# Designing a minibinder against a Treponema helix-turn-helix protein

A tyrosine, last residue but one in the chain, marks the end of our binding site. It offers both an aromatic face and a hydroxyl, beside a helical surface of hydrophobic residues and lysines. The target is a helix-turn-helix domain-containing protein from Treponema, possibly just one domain of it. All structures and binding effects here are computed, not measured.

Target sequence: MNFWKKVDSELAYLGKTRKELANAMGFDAAIISFGIKRNSIPAADTALKVSRFLGVSLDYLLDMCEEENQNSKNPLNSKISEIENKLRRFSDSDLNAVLTMVKALNEKYS

Starting binder, 80 residues: SEKAKRNAKLIKEAFDQVEALYMEARRLAEALRRKGREEGIPPGSRAGRKIMMAINLIFADFFLLMLDKIEELKAKLKAQ

Predicted complex (target, then binder):
């Protein structure tokens, strides 16, 4: 994804405007629209400041890093581990019951 | 037999409880998807991935609750 398009996306999520970012950075907001059209990446110091304003890593904005590397204490991983631990204690008949319930729900609400 | 009828009732009750939990999870997930669409959030963005994370957590929670209901059902069937 285009660097400045990612910036726009994060601004929308935060409920902030391009002007708010530009004012905080000390540049003209037109740089954002120009960067989107040209698919350009700003100088590294500018990119770092932008990443700090948005609360994301620079690696994320540059498409160089998966989100999971920055969320090593991801609550989803904890819940998945809990699910795995419970399933390992289930008998084959218990696992068949789980599968039957999942299939029934999927058929009813697909 | 009467035991078979009681077991069938317990199984139906467990499924109805799981179904209610599933429908609540679906409702919450759709509300998050709708919010993302209304705000114009691209799916591949950091913000879009945060929405998907929240949805995944909703269904992980549902799955844990379903497993708890299955364990409760087992205990009820053994108590017969």
């Amino acid at each position: 994804m285009n660097f400045w398009k990612k910036v726009d996306s994060e601004l929308a999520y935060l409920g902030k405007t391009r002007k708010e970012l530009a004012n905080a950075m000390g540049f003209d907001a037109a740089i954002i629209s120009f960067g989107i059209k040209r698919n350009s990446i700003p100088a590294a110091d500018t990119a770092l400041k932008v990443s700090r304003f948005l609360g994301v890593s620079l690696d994320y904005l540059l498409d160089m890093c998966e989100e999971e590397n920055q969320n090593s204490k991801n609550p989803l991983n904890s819940k998945i581990s809990e699910i795995e631990n419970k399933l390992r204690r289930f008998s084959d008949s218990d696992l068949n019951a789980v599968l039957t319930m999942v299939k029934a729900l999927n058929e009813k609400y697909s | 037999s009467e035991k078979a009828k009681r077991n069938a009732k317990l199984i139906k009750e467990a499924f109805d409880q799981v179904e209610a939990l599933y429908m609540e999870a679906r409702r919450l997930a759709e509300a998050l998807r709708r919010k993302g669409r209304e705000e114009g959030i691209p799916p591949g963005s950091r913000a879009g991935r945060k929405i998907m994370m929240a949805i995944n957590l909703i269904f992980a929670d549902f799955f844990l609750l379903m497993l708890d209901k299955i364990e409760e059902l087992k205990a009820k069937l053994k108590a017969q």

The binder meets the target through two helices. Every change is made in the binder, starting from the parent sequence, meaning the best design so far.

## 1. D61→E

D61, in helix 2, forms a salt bridge with target K79. Following D61→E, the target is predicted to be bound less well than by the parent sequence, which stays. Glutamate keeps the bridge, but contacts with target E10, Y13 and Y60 disappear elsewhere. The longer side chain may shift the binder.

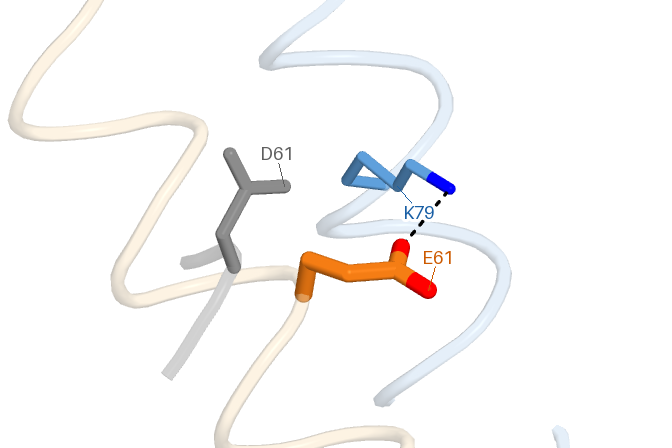
D61→E beside target K79, with the old side chain gray, the new orange and target residues blue. Only one of the repeated predictions is pictured each time, with dashes for its possible hydrogen bonds; the text counts only contacts that most of the models share.

## 2. L64→R

L64, in helix 2, lies against target E82, I83 and K86. Following L64→R, the modelled complex is far less stable, and the change is dropped. No reliable pose emerges. Arginine probably suits neither the hydrophobic I83 nor the positive lysine beside it.

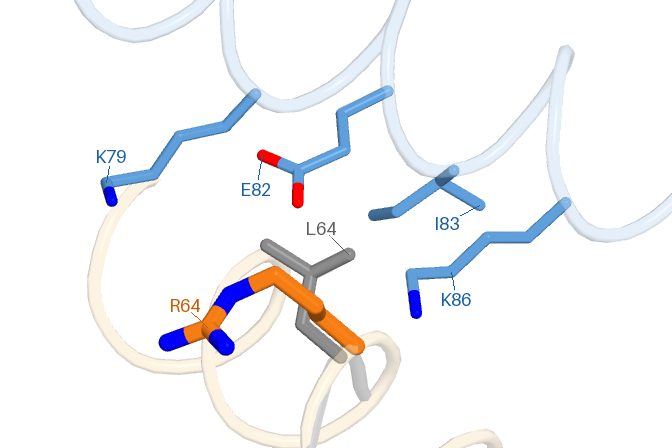
L64→R overlaid on the parent pose, with target K79, E82, I83 and K86.

## 3. R46→H + F62→A

In helix 2, R46 touches target V56 and makes a salt bridge and backbone hydrogen bond with target E10, while F62 grazes target L105. This form is predicted to perform far worse than the parent sequence and is discarded. Its placement is uncertain. Losing the phenylalanine might hollow out the binder, but the changes cannot be separated.

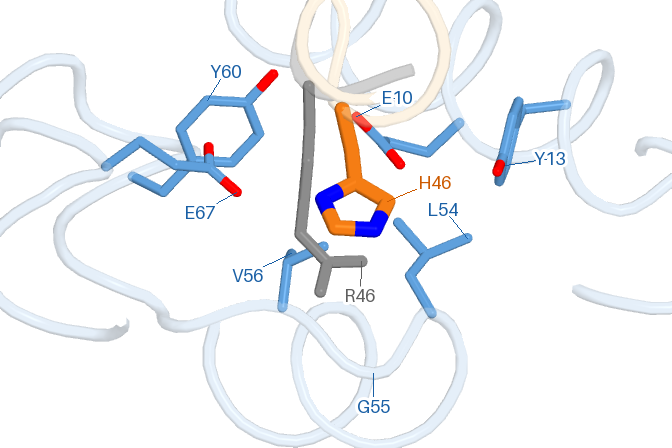
R46→H overlaid on the parent pose, near target E10, Y13 and V56.

## 4. Q17→E

Q17, in helix 1, has no lasting target contact. Computation places Q17→E level with the parent sequence, which we keep. Glutamate also stays clear of the target. Contacts with target E10 and Y13 fade elsewhere, suggesting that they contribute little.

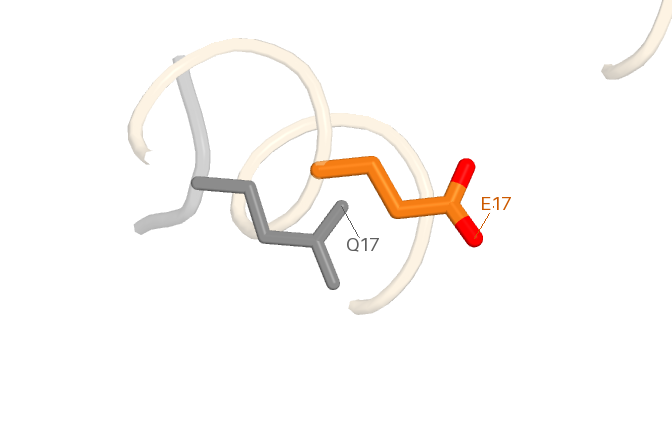
Q17→E, with no target residue close enough to draw.

## 5. I41→Y

I41 sits in a loop, without steady target contact. The mutant is expected to bind as well as the parent sequence and is not adopted. Tyrosine only brushes target Y13, probably too lightly to help, while binder R46 and K50 lose packing against target E10 and Y13.

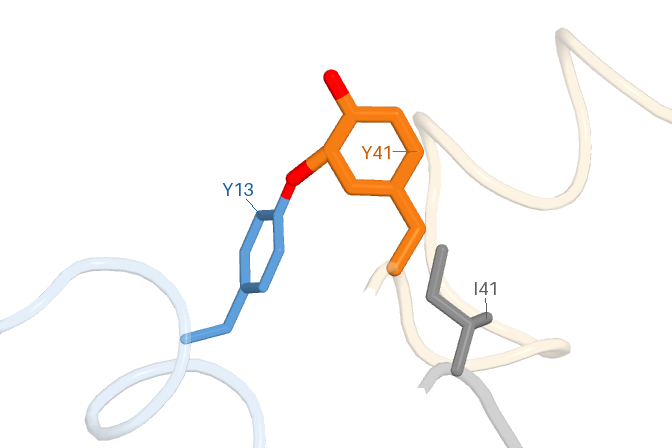
I41→Y beside target Y13.

## 6. M23→K

M23, in helix 1, rests against target Y109. Following M23→K, the complex is predicted to be more stable, and this becomes the parent sequence. Lysine's hydrocarbon stem preserves the contact. Elsewhere, binder R46 gains a salt bridge with target E68 and binder F63 leaves target L87. These contacts do not clearly explain the gain.

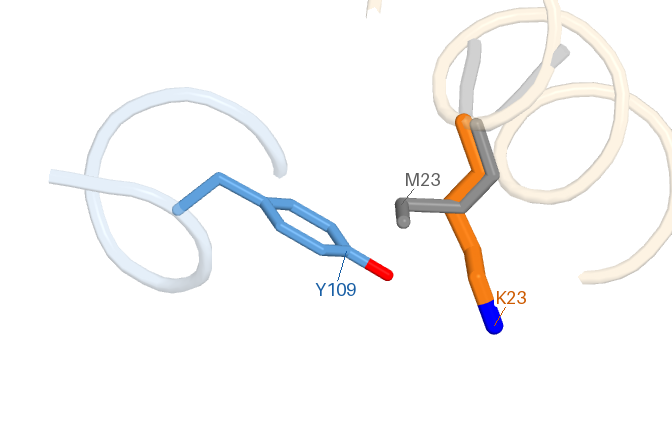
M23→K beside target Y109, with the old binder overlaid on the new pose.

## 7. F15→W + L32→Q

In helix 1, F15 contacts target A104 and L105, while L32 has no steady partner on the target. This form is predicted to outperform the parent sequence, and both changes carry forward. W15 additionally reaches target M101, binder F62 settles against target L105, and Q32 stays off the interface. The larger ring plausibly covers this hydrophobic patch better, though its effect is not isolated.

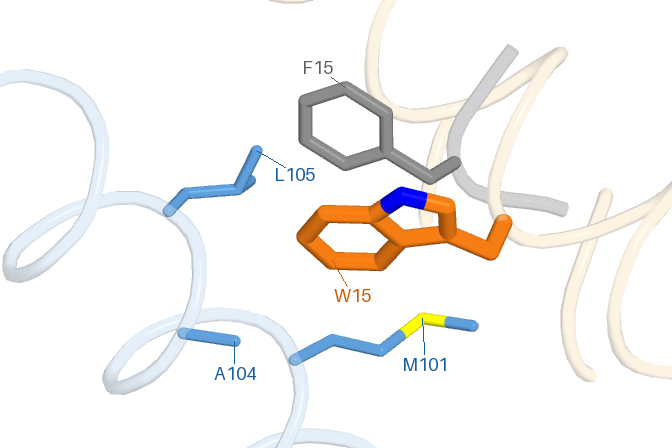
F15→W with target M101, A104 and L105.

## 8. R46→K + K74→F

In helix 2, R46 now touches target V56, and K74 forms a salt bridge with target D94. The calculation puts this mutant level with the parent sequence, which stands. K46 skims target E67, and F74 lies against target S93, D94 and A97. Either new packing offsets the lost bridge, or the bridge is worth little.

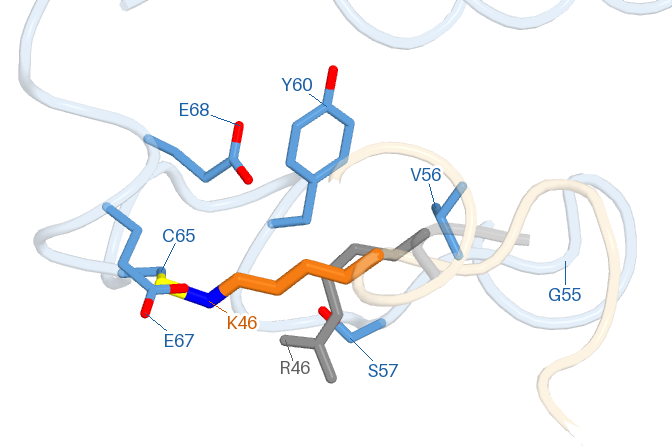
R46→K near target V56, Y60 and E67.

## 9. L57→W

L57, in helix 2, meets target P75, L76 and K79. Following L57→W, predicted binding is weaker than for the parent sequence, so leucine stays. Tryptophan touches the same residues, and binder R49 gains a salt bridge with target E10. The extra bulk finds no new partner and may fit awkwardly.

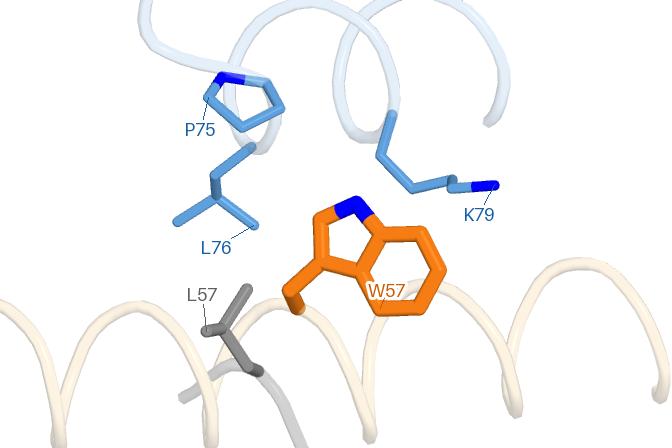
L57→W against target P75, L76 and K79.

## 10. Y22→F

Y22, in helix 1, contacts target L105 and Y109. The modelled complex is equally stable following Y22→F, and the parent sequence is retained. Phenylalanine keeps both contacts, although binder L57 and D61 lose packing against target K79. The hydroxyl appears dispensable.

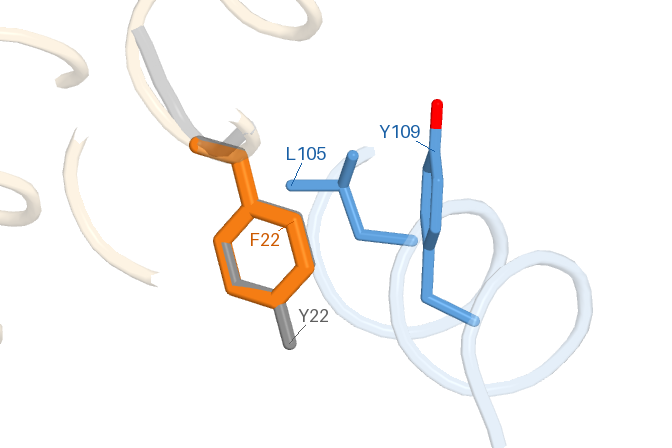
Y22→F with target L105 and Y109, the old binder overlaid on the new pose.

## 11. E19→R + L67→V

E19, in helix 1, forms a salt bridge with target K108 and a hydrogen bond with target Y109. L67, in helix 2, nestles among target K86, L87, F90 and V98. This form is predicted to perform far worse than the parent sequence and is set aside. It has no dependable pose. Arginine could repel K108 and valine could leave a cavity; either or both may be responsible.

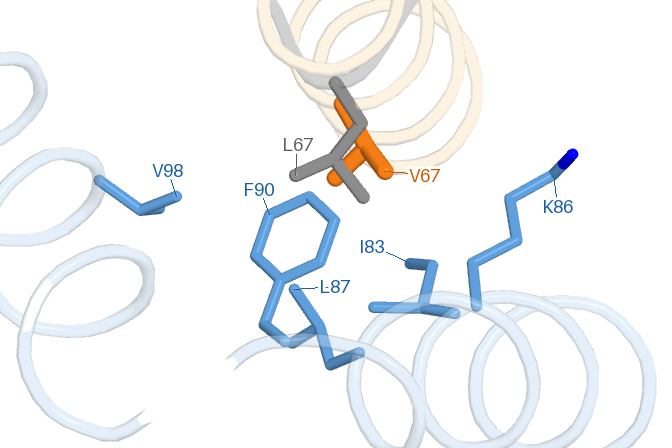
L67→V among target I83, K86, L87, F90 and V98.

## 12. K23→L + R46→Y

K23, in helix 1, touches target Y109, and R46, in helix 2, touches target V56. The prediction ties this mutant with the parent sequence, which remains. L23 keeps its contact. Y46 lies against target V56 and Y60, and hydrogen-bonds to target S57 and, through backbone, E10. These additions bring no net gain, though the changes could offset each other.

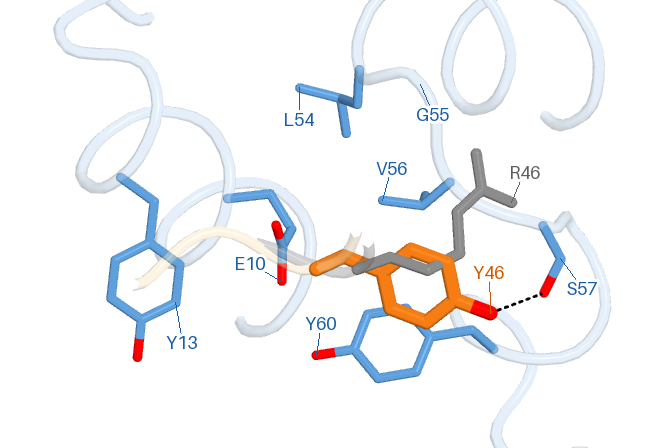
R46→Y near target E10, V56, S57 and Y60.

## 13. S45→T

S45, in a loop, lightly touches target S9, E10 and Y60. Following S45→T, the target is expected to be bound equally well, so serine stays. Threonine makes no lasting contact, suggesting that those touches are incidental.

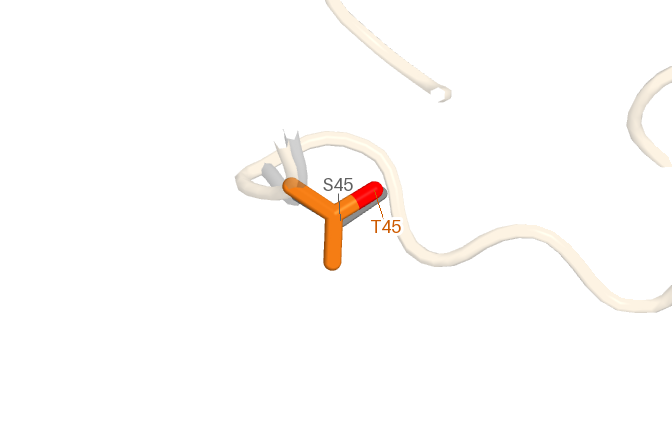
S45→T, with the old binder overlaid on the new pose and no target residue close enough to draw.

## 14. N56→Q

N56, in helix 2, leans against target L76. The mutant complex is computed to be as stable as the parent's and is not taken forward. Glutamine keeps the contact, while binder L57 loses touch with target K79. Either amide seems to fit.

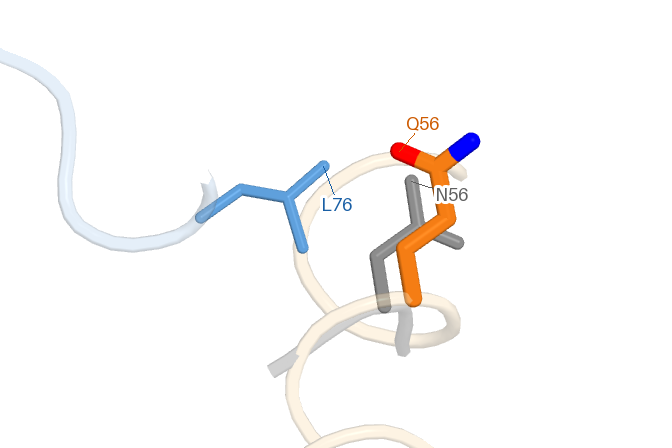
N56→Q beside target L76.

## 15. K74→S

K74, late in helix 2, touches target D94 and pairs with its charge. The K74→S form is predicted to perform better and becomes the parent sequence. Serine hydrogen-bonds to D94. Binder I70 gains contact with target D94 and A97, and binder L67 with target I83. A small side chain may let the helix sit closer.

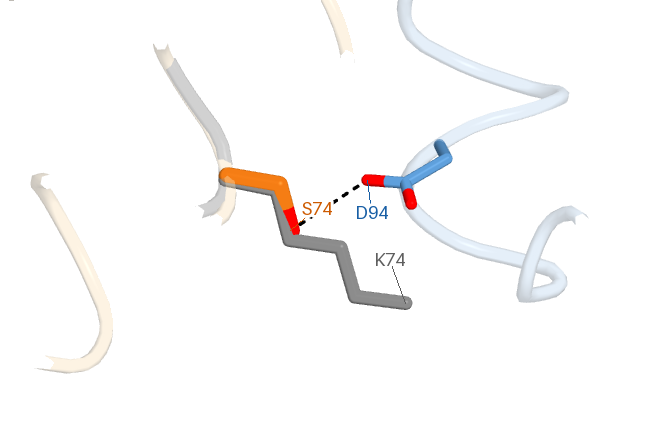
K74→S beside target D94, with the old binder overlaid on the new pose.

## 16. L28→V

L28, in helix 1, makes no persistent target contact. Modelling places L28→V level with the parent sequence, so we keep leucine. Valine is likewise off the interface, which probably explains the tolerance.

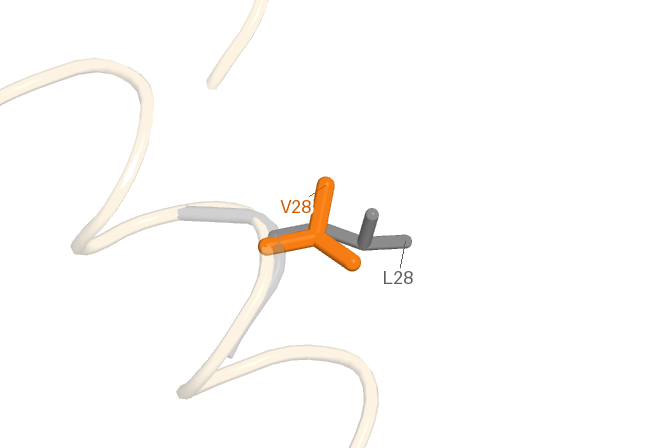
L28→V, with the old binder overlaid on the new pose and no target residue close enough to draw.

## 17. E19→G + A25→E

In helix 1, E19 bonds with target K108 and Y109, while A25 has no steady target contact. Predicted binding is far weaker than for the parent sequence, and both changes are dropped. G19 only grazes target L105 and Y109, E25 finds no partner, and binder K23 loses Y109. Glycine removes the salt bridge and hydrogen bond and may loosen the helix, although A25→E could also contribute.

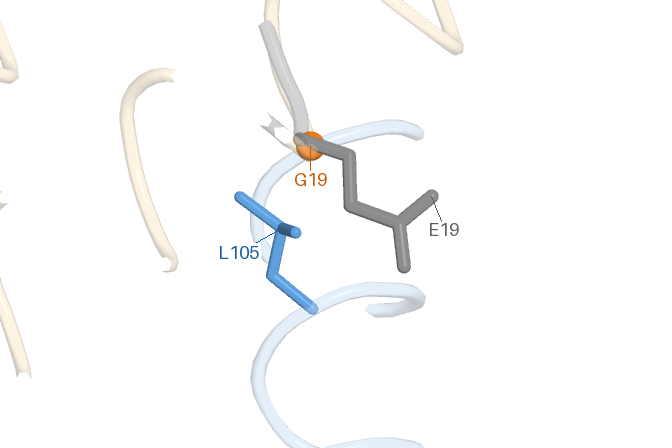
E19→G near target L105, with the old binder overlaid on the new pose.

## 18. L67→K + E71→F

In helix 2, L67 sits among target I83, K86, L87, F90 and V98, while E71 forms a salt bridge with K86 and touches F90. Following these changes, the modelled complex is far less stable, so the parent sequence stands. No trustworthy pose is found. The pair probably puts a charge in a hydrophobic pocket while removing a partner of K86, and the effects cannot be separated.

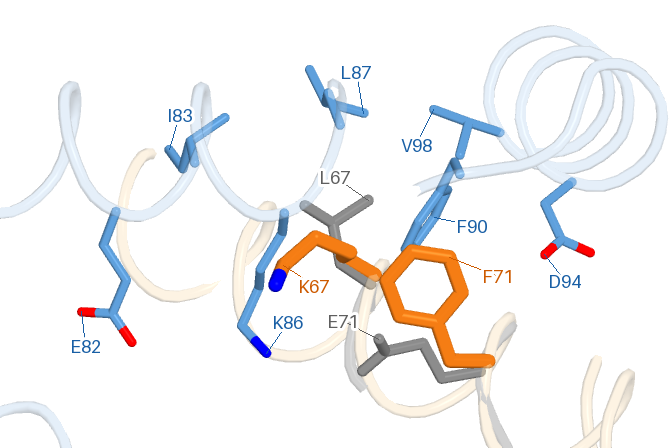
L67→K + E71→F overlaid on the parent pose, near target I83, K86, L87, F90 and V98.

## What the predictions favor

The best design overall is mutant 15, carrying F15→W + M23→K + L32→Q + K74→S. It is predicted to bind far better than the starting design, with a confidently modelled interface.

Final binder: SEKAKRNAKLIKEAWDQVEALYKEARRLAEAQRRKGREEGIPPGSRAGRKIMMAINLIFADFFLLMLDKIEELSAKLKAQ

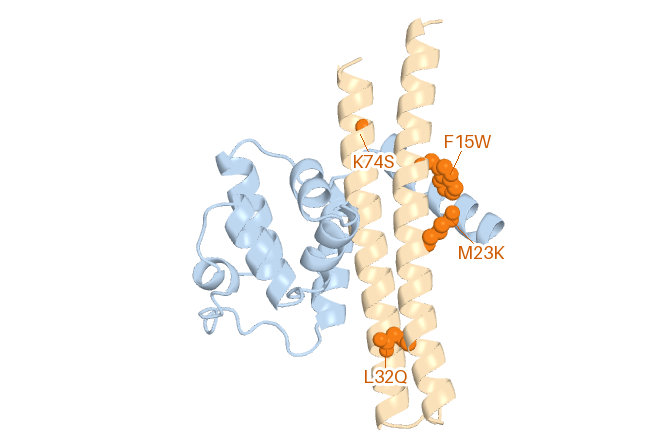
The final complex, with the target pale blue, the binder pale orange and side chains that differ from the start as orange spheres.

The predictions favor hydrophobic side chains along the center of the interface. Binder L57, L64, L67 and I70 cover the target from P75 and L76 through I83, L87 and F90 to V98. Aromatic rings at binder positions 15, 22 and 62 meet the patch around target L105.

At the edges, they favor acids facing the target's lysines: binder D61 for K79, D68 and E71 for K86, and E19 for K108, with E19 also hydrogen-bonding to target Y109. Binder position 23 does well with lysine, and position 74 with a small hydrogen-bonding serine opposite target D94. Extra contacts from binder positions 41 and 46 bring no evident benefit.

The predictions argue against arginine at binder position 64, tryptophan at 57 and lengthening the acid at 61. They also caution against replacing binder E19, F62, L67 or E71, although that evidence comes only from paired changes.